A phenylalanine in a loop, close to a valine and a serine, marks the site studied here on a fimbrial protein from Enterobacter. The binder is a nanobody, numbered sequentially along its chain, as is the target. All structures and binding effects described here come from prediction, and none has been measured.

Target sequence: MIIITPLFSFFASASSSHHLTGGDIHFYGSVVNAPCAIEAQSLHQSVMMDQVRAADFPSRGSWAAPKTFWIKLDNCSNTLFQFASVAFTGSIDANDPQVYKAGFGADSAKGMGIGIFDDKGNLIIPDSVPFSLYPVLDRKSVLYFTAKYRSVSENVVAGDASAAVNFSVIYQ

Starting nanobody: EVQLVESGGGLVQAGGSLRLSCAASGSTSGTLSMGWYRQAPGKQRVVVASINSAGVIKYSNSVKGRFTISRDNAKNTVYLQMNSLKPEDTAVYYCWLLRSKVLHYWGQGTQVTVSS

This is the structural model for those sequences.
Amino acid sequence: MIIITPLFSFFASASSSHHLTGGDIHFYGSVVNAPCAIEAQSLHQSVMMDQVRAADFPSRGSWAAPKTFWIKLDNCSNTLFQFASVAFTGSIDANDPQVYKAGFGADSAKGMGIGIFDDKGNLIIPDSVPFSLYPVLDRKSVLYFTAKYRSVSENVVAGDASAAVNFSVIYQ
Amino acid sequence: EVQLVESGGGLVQAGGSLRLSCAASGSTSGTLSMGWYRQAPGKQRVVVASINSAGVIKYSNSVKGRFTISRDNAKNTVYLQMNSLKPEDTAVYYCWLLRSKVLHYWGQGTQVTVSS
């Protein structure tokens, strides 16, 4: 007698530890009233900064590890607004209001922050009106930026140096 | 919801001065920045000056040395002192406010006209 019950293995059954053959699909999105839509990959992107050594910062205020990133605008109509700028917001470093705090938690880096530069090399001040203008092209526009680490103290201590930054696109 | 009300615009001769005020009311907690834009006829709206919650001030090159932005945090009010005005400063001046969570607001604007 083959008592082996192939029915032990029910797919989509909550009672079986062997088989789950289905799952959930979640759709996330939004509809906006704006001259452009922001491309989905730009809404929640991660920028992988290059690793830096504490020795790469010879003095307070030194910059290191430039990393280019961008925000893509899709489905643009440039009849009313021909330029855009981007405000960046986040946790500002306690010692340097020109950069974001880098590192959170017990093993985080100390004495460094992250600054964001426009495509002309100008620093974009956190939590501020952006002075950088980007042309809005019909259909698609790509807004380029550079992130850099900055030493904000005499002593840079190695550790995790991540930051979370929000952005807002301002059409002009 | 935030409401911005500009005042202090008007007609002035070249070389003169004006002081603009912008009062913010409503849900103003979490204000990150306030500033001034201007729009000349037939041109795009451009930033003139800003001040953020950390006190960092920035000016456009065309107004640096002539204009001074300041704020009164107790009144949620930003000011723009405009000295040595030129005909090219003629524009509608808009107050702008940035709140946390990427919300931003515009005022209705105040006209500044500088005659030669």
């Amino acid at each position: 007698m083959i008592i082996i019950t192939p029915l032990f293995s029910f797919f989509a059954s909550a009672s079986s530890s062997h088989h789950l053959t289905g799952g959930d699909i979640h759709f996330y999105g939004s509809v906006v009233n704006a001259p452009c839509a922001i491309e989905a990959q730009s809404l929640h992107q991660s920028v992988m900064m290059d690793q830096v050594r504490a020795a790469d910062f010879p003095s307070r205020g030194s910059w290191a590890a430039p990393k280019t990133f961008w925000i893509k605008l899709d489905n643009c109509s440039n009849t009313l607004f021909q330029f855009a700028s981007v405000a960046f917001t986040g946790s500002i470093d306690a010692n340097d209001p020109q950069v974001y705090k880098a590192g959170f938690g017990a093993d985080s880096a100390k004495g460094m922050g992250i600054g964001i530069f426009d495509d002309k090399g100008n620093l974009i001040i956190p939590d501020s009106v952006p002075f950088s203008l980007y042309p809005v092209l019909d259909r698609k526009s790509v807004l380029y930026f550079t992130a850099k680490y900055r030493s904000v103290s005499e002593n840079v201590v190695a550790g995790d140096a991540s930051a979370a930054v929000n952005f807002s696109v301002i059409y002009q | 919801e935030v409401q911005l009300v500009e005042s202090g615009g008007g007609l002035v001769q070249a070389g003169g001065s004006l002081r603009l005020s912008c009062a913010a009311s409503g849900s103003t907690s979490g204000t990150l920045s306030m500033g001034w834009y201007r729009q000349a006829p037939g041109k795009q709206r451009v930033v003139v000056a800003s001040i953020n919650s950390a006190g960092v001030i920035k000016y456009s090159n065309s107004v640096k040395g002539r204009f001074t932005i300041s704020r009164d945090n107790a009144k949620n009010t930003v000011y723009l002192q405009m000295n040595s005005l030129k005909p090219e400063d003629t524009a509608v001046y808009y107050c702008w406010l940035l709140r946390s969570k990427v919300l931003h607001y515009w005022g209705q604007g105040t006209q500044v006209t500088v005659s030669s």

The target's loop runs through D127, S128, V129 and F131, and its strands contribute T89, S168, I170 and Q172. Each round edits the nanobody and is compared with the best design so far.

Round 1. In CDR2, S50 hydrogen-bonds to the target's S128 and rests against V129. What does S50R do?

Result: The predicted effect is strongly negative, and the starting design stays. No reliable binding pose emerges, perhaps because arginine is too long for the space serine occupies.

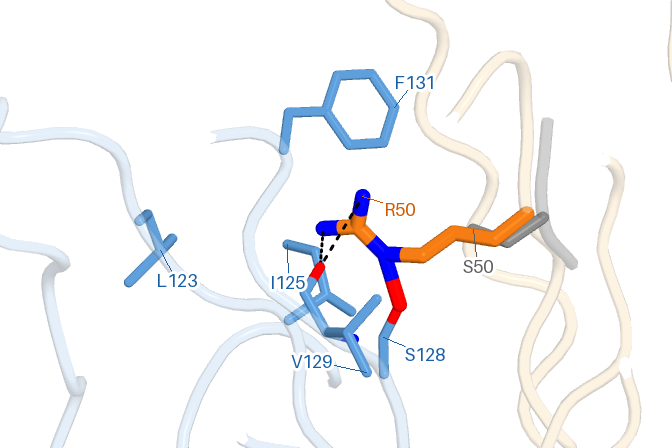
S50R beside target residues S128, V129 and F131, with the old side chain gray, the new one orange and the target's residues blue. Only one of the repeated predictions is pictured each time, with dashes for its possible hydrogen bonds; only those that persist from model to model count as bonds in the text.

Round 2. H104 in CDR3 makes a hydrogen bond to the target's S168. How does H104L fare?

Result: The predicted effect is positive, and the edit is kept. Leucine gives up that bond and packs against the target's I170, a nonpolar pairing that probably suits this spot. Elsewhere, the nanobody's S33 gains a hydrogen bond to the target's D127 backbone and its Q44 gains one to Q172, though some packing on V129 is lost.

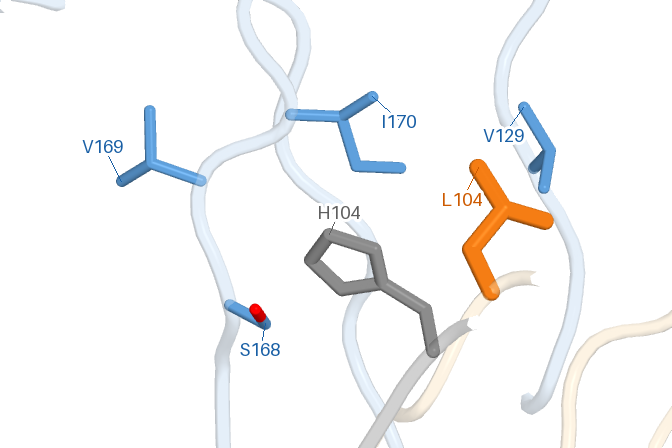
H104L with target residues V129, S168 and I170.

Round 3. L32 in CDR1 lies against the target's T89 and D127. Does L32M matter?

Result: The predicted effect is neutral, so leucine stays. Methionine touches the same residues, suggesting that either nonpolar side chain serves.

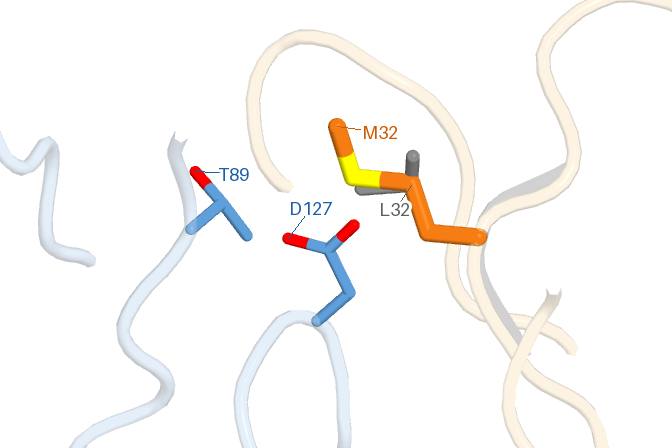
L32M with target residues T89 and D127.

Round 4. In CDR3, V102 rests on the target's S168, and L104 on its I170. What happens with V102G and L104R together?

Result: The pair has a negative predicted effect and is dropped. Glycine hardly reaches S168, arginine still meets I170, and the nanobody's Q44 and R45 lose contacts with the target's Q172. Reduced packing or a charge beside isoleucine could be responsible, but the edits cannot be separated.

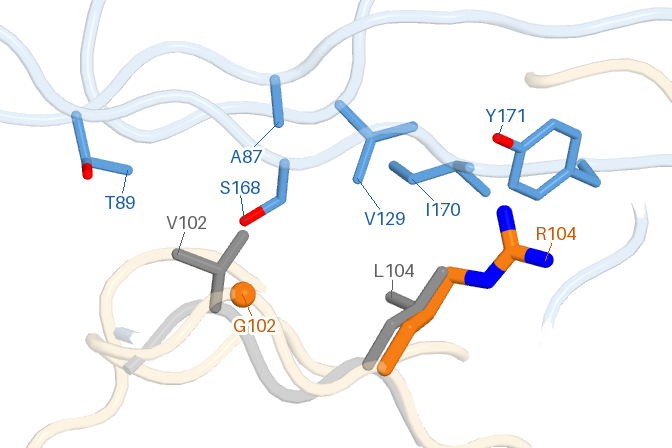
V102G and L104R with target residues V129, S168 and I170.

Round 5. V56 in CDR2 sits against the target's P97 and I125. What comes of V56I?

Result: The predicted effect is negative, and valine stays. Isoleucine keeps both partners. The nanobody's K58 gains packing on I125 but loses its hydrogen bond to the target's L123 backbone, and the Q44 bond to Q172 also goes. The extra bulk may shift how the nanobody sits.

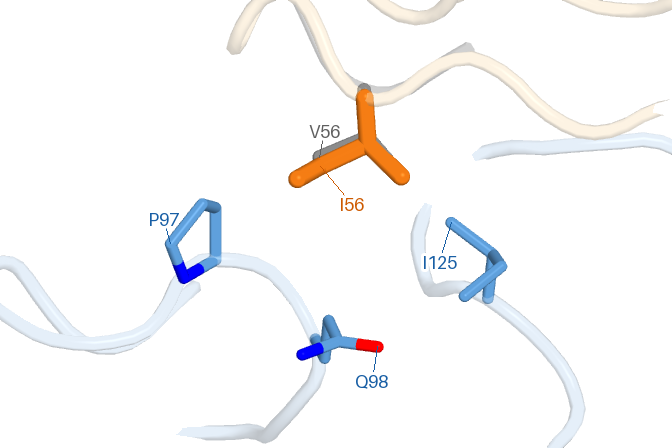
V56I with target residues P97, Q98 and I125.

Round 6. L98 in CDR3 now packs against the target's S128. How does L98F compare?

Result: Here the predicted effect is positive, and F98 is carried forward. The ring touches the target's A87, T89, D127, S128 and V129. Its broad face probably fills the space between strand and loop more fully than leucine does.

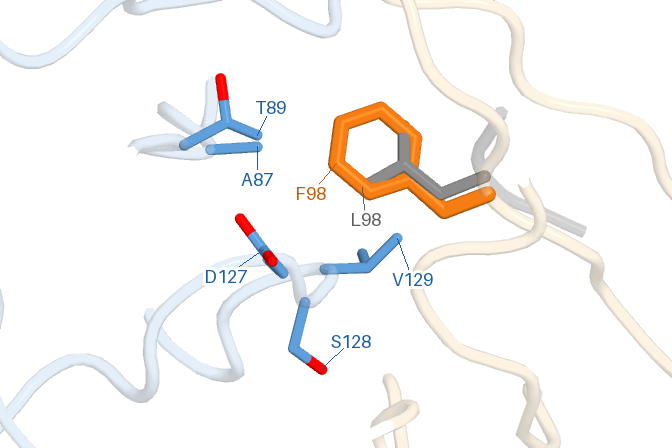
L98F with target residues A87, T89, D127, S128 and V129.

Round 7. In CDR3, K101 has no lasting contact with the target, while V102 lies on the target's S168. What do K101D and V102P do together?

Result: Their predicted effect is positive, and both are kept. Aspartate makes no lasting contact either, and proline lies on S168 as valine did, so the contacts do not explain the gain. A stiffer loop or the changed charge might contribute, but neither edit can take the credit alone.

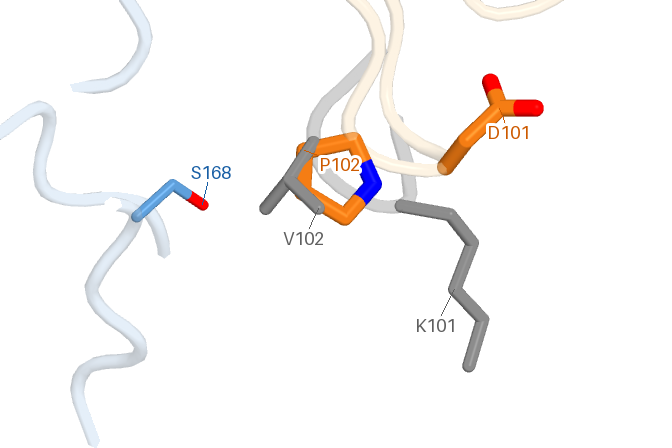
K101D and V102P with target residue S168.

Round 8. S33 in CDR1 hydrogen-bonds to the backbone of the target's D127 and touches S128. What follows from S33Y?

Result: A strongly negative effect is predicted, so serine stays. The complex has no dependable modelled pose. Tyrosine is probably too large to sit this close to the target's loop.

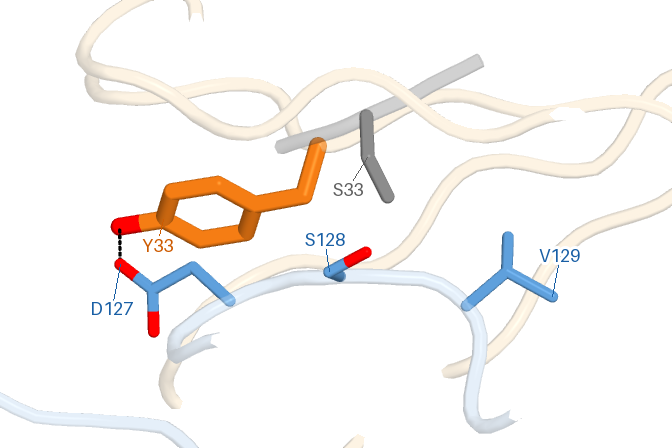
S33Y with target residues D127, S128 and V129.

Round 9. L104 now packs against the target's V129 and I170. What does L104H do in this setting?

Result: The predicted effect is strongly negative, and leucine remains. Histidine touches the same residues, but the nanobody's Q44 and S50 lose their hydrogen bonds to the target's Q172 and S128. A polar ring seems a poor match for these nonpolar neighbors.

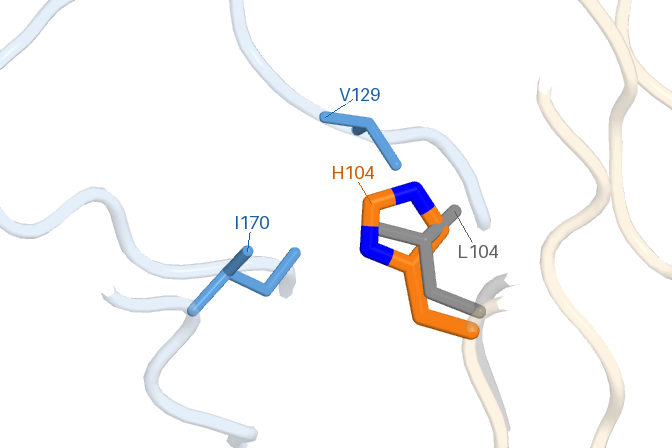
L104H with target residues V129 and I170.

Round 10. F98 spans the target's A87, T89 and D127 through V129, while L104 meets V129 and I170. How do F98L and L104H fare together?

Result: For this pair the predicted effect is strongly negative, and neither edit is kept. L98 no longer reaches S128 or V129. H104 leaves V129, stays on I170 and hydrogen-bonds to S168. That bond evidently does not rescue the design, and round 9 shows that the histidine edit alone can cause a large predicted loss.

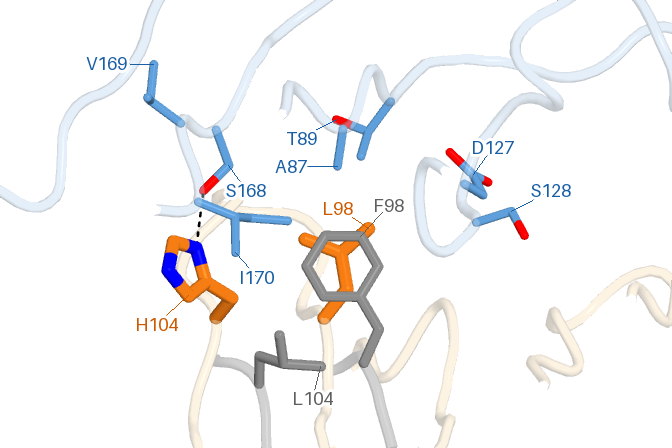
F98L and L104H with target residues A87, T89, D127, S168 and I170.

Round 11. D101 has no stable partner on the target. Does D101S make a difference?

Result: The predicted effect is negligible, and D101 stays. Serine finds no partner either, and the nanobody's S50 loses its bond to the target's S128 without evident cost. A negative charge at position 101 appears unnecessary.

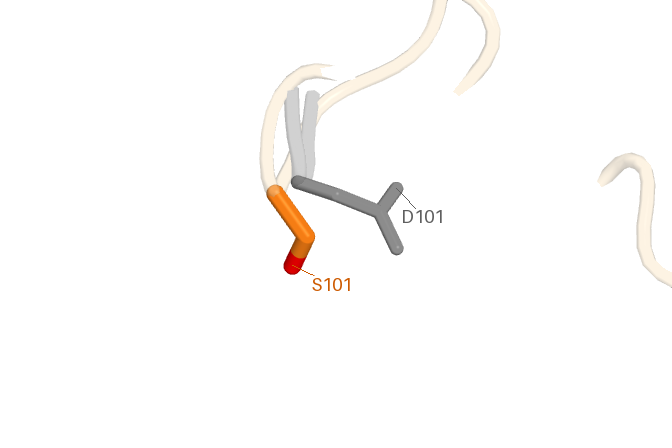
D101S, with no target residue near enough to be drawn.

Round 12. P102 rests on the target's S168. What does P102R bring?

Result: Predicted binding is essentially unchanged, so proline stays. Arginine keeps the packing and adds hydrogen bonds to the target's S168 and F167 backbone. The cost of fixing and desolvating a long, charged side chain may offset them.

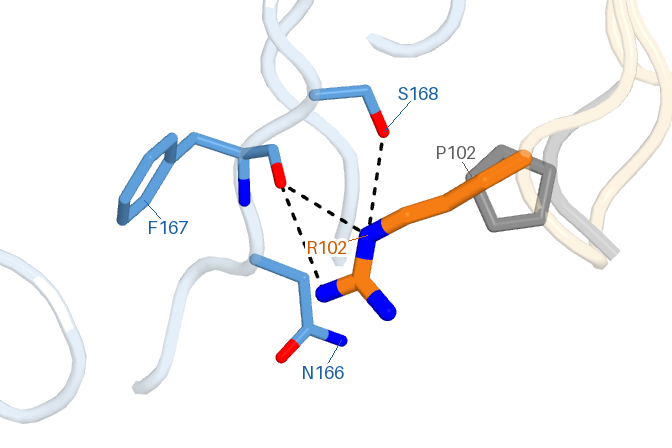
P102R with target residues N166, F167 and S168.

Round 13. L104 lies against the target's V129 and I170. How does L104Y turn out?

Result: The edit is dropped, with a strongly negative predicted effect. Tyrosine keeps both partners, but the nanobody's Q44, K58 and P102 lose contacts with the target's Q172, I125 and S168, respectively. Like histidine, it may be the wrong shape or too polar here.

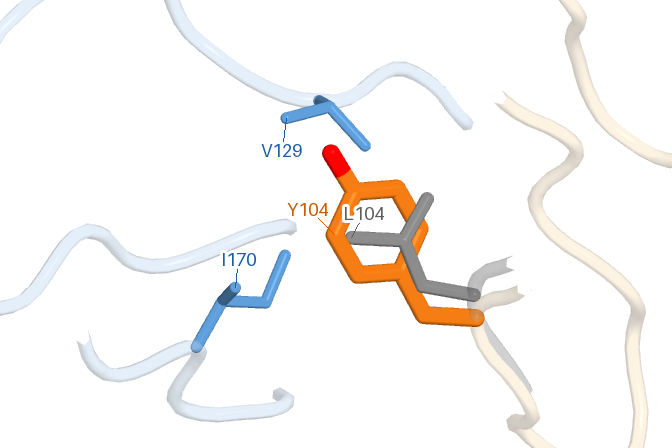
L104Y with target residues V129 and I170.

Round 14. Y59 in CDR2 only grazes the target's F131. What does Y59F change?

Result: The predicted effect is neutral, and tyrosine stays. Phenylalanine makes the same faint contact, so the hydroxyl seems to matter little.

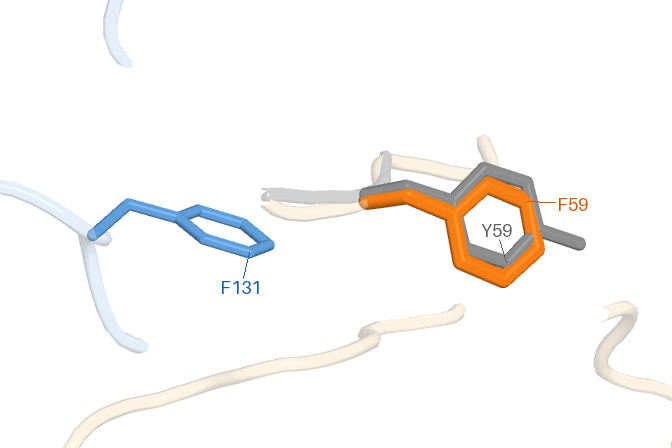
Y59F with target residue F131.

Round 15. L32 now packs against the target's D127. What happens with L32G?

Result: The predicted effect is negative, so leucine is retained. Glycine scarcely meets D127, and the S50 bond to the target's S128 is lost. Since methionine was tolerated, the position probably needs some side-chain bulk, and glycine may also loosen CDR1.

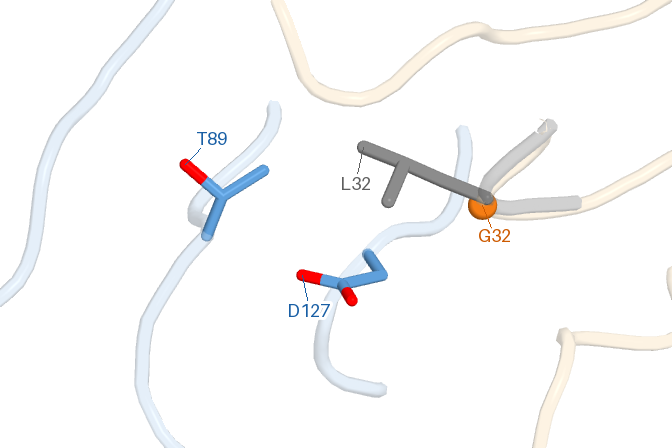
L32G with target residues T89 and D127.

The best design overall is the one from round 7, carrying L98F, K101D, V102P and H104L. It is predicted to bind far better than the starting nanobody, and its interface is modelled with confidence.

Final nanobody: EVQLVESGGGLVQAGGSLRLSCAASGSTSGTLSMGWYRQAPGKQRVVVASINSAGVIKYSNSVKGRFTISRDNAKNTVYLQMNSLKPEDTAVYYCWLFRSDPLLYWGQGTQVTVSS

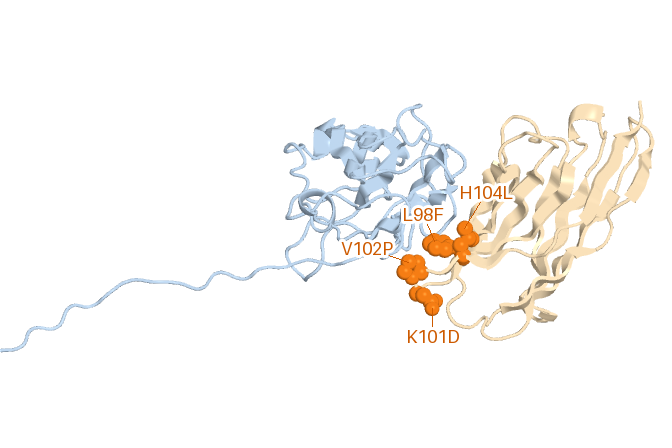
The final complex, with the target pale blue, the nanobody pale orange and the side chains that differ from the start shown as orange spheres.

Against this target, the predictions favor nonpolar packing from CDR3: phenylalanine at 98, bridging the target's A87 and T89 to its loop, and leucine at 104, against its V129 and I170. They favor small serines at nanobody positions 33 and 50, where the target's D127 and S128 offer hydrogen bonds, along with valine at 56 and leucine or methionine at 32. The nanobody's Q44 and R45 hold the target's Q172, and its V47, K58 and S60 surround F131, though these positions go unedited.

Positions 59, 101 and 102 tolerate some variation, and extra hydrogen bonds at 102 bring no predicted gain. The predictions argue against tyrosine at 33, arginine at 50, isoleucine at 56, glycine at 32, and histidine or tyrosine at 104.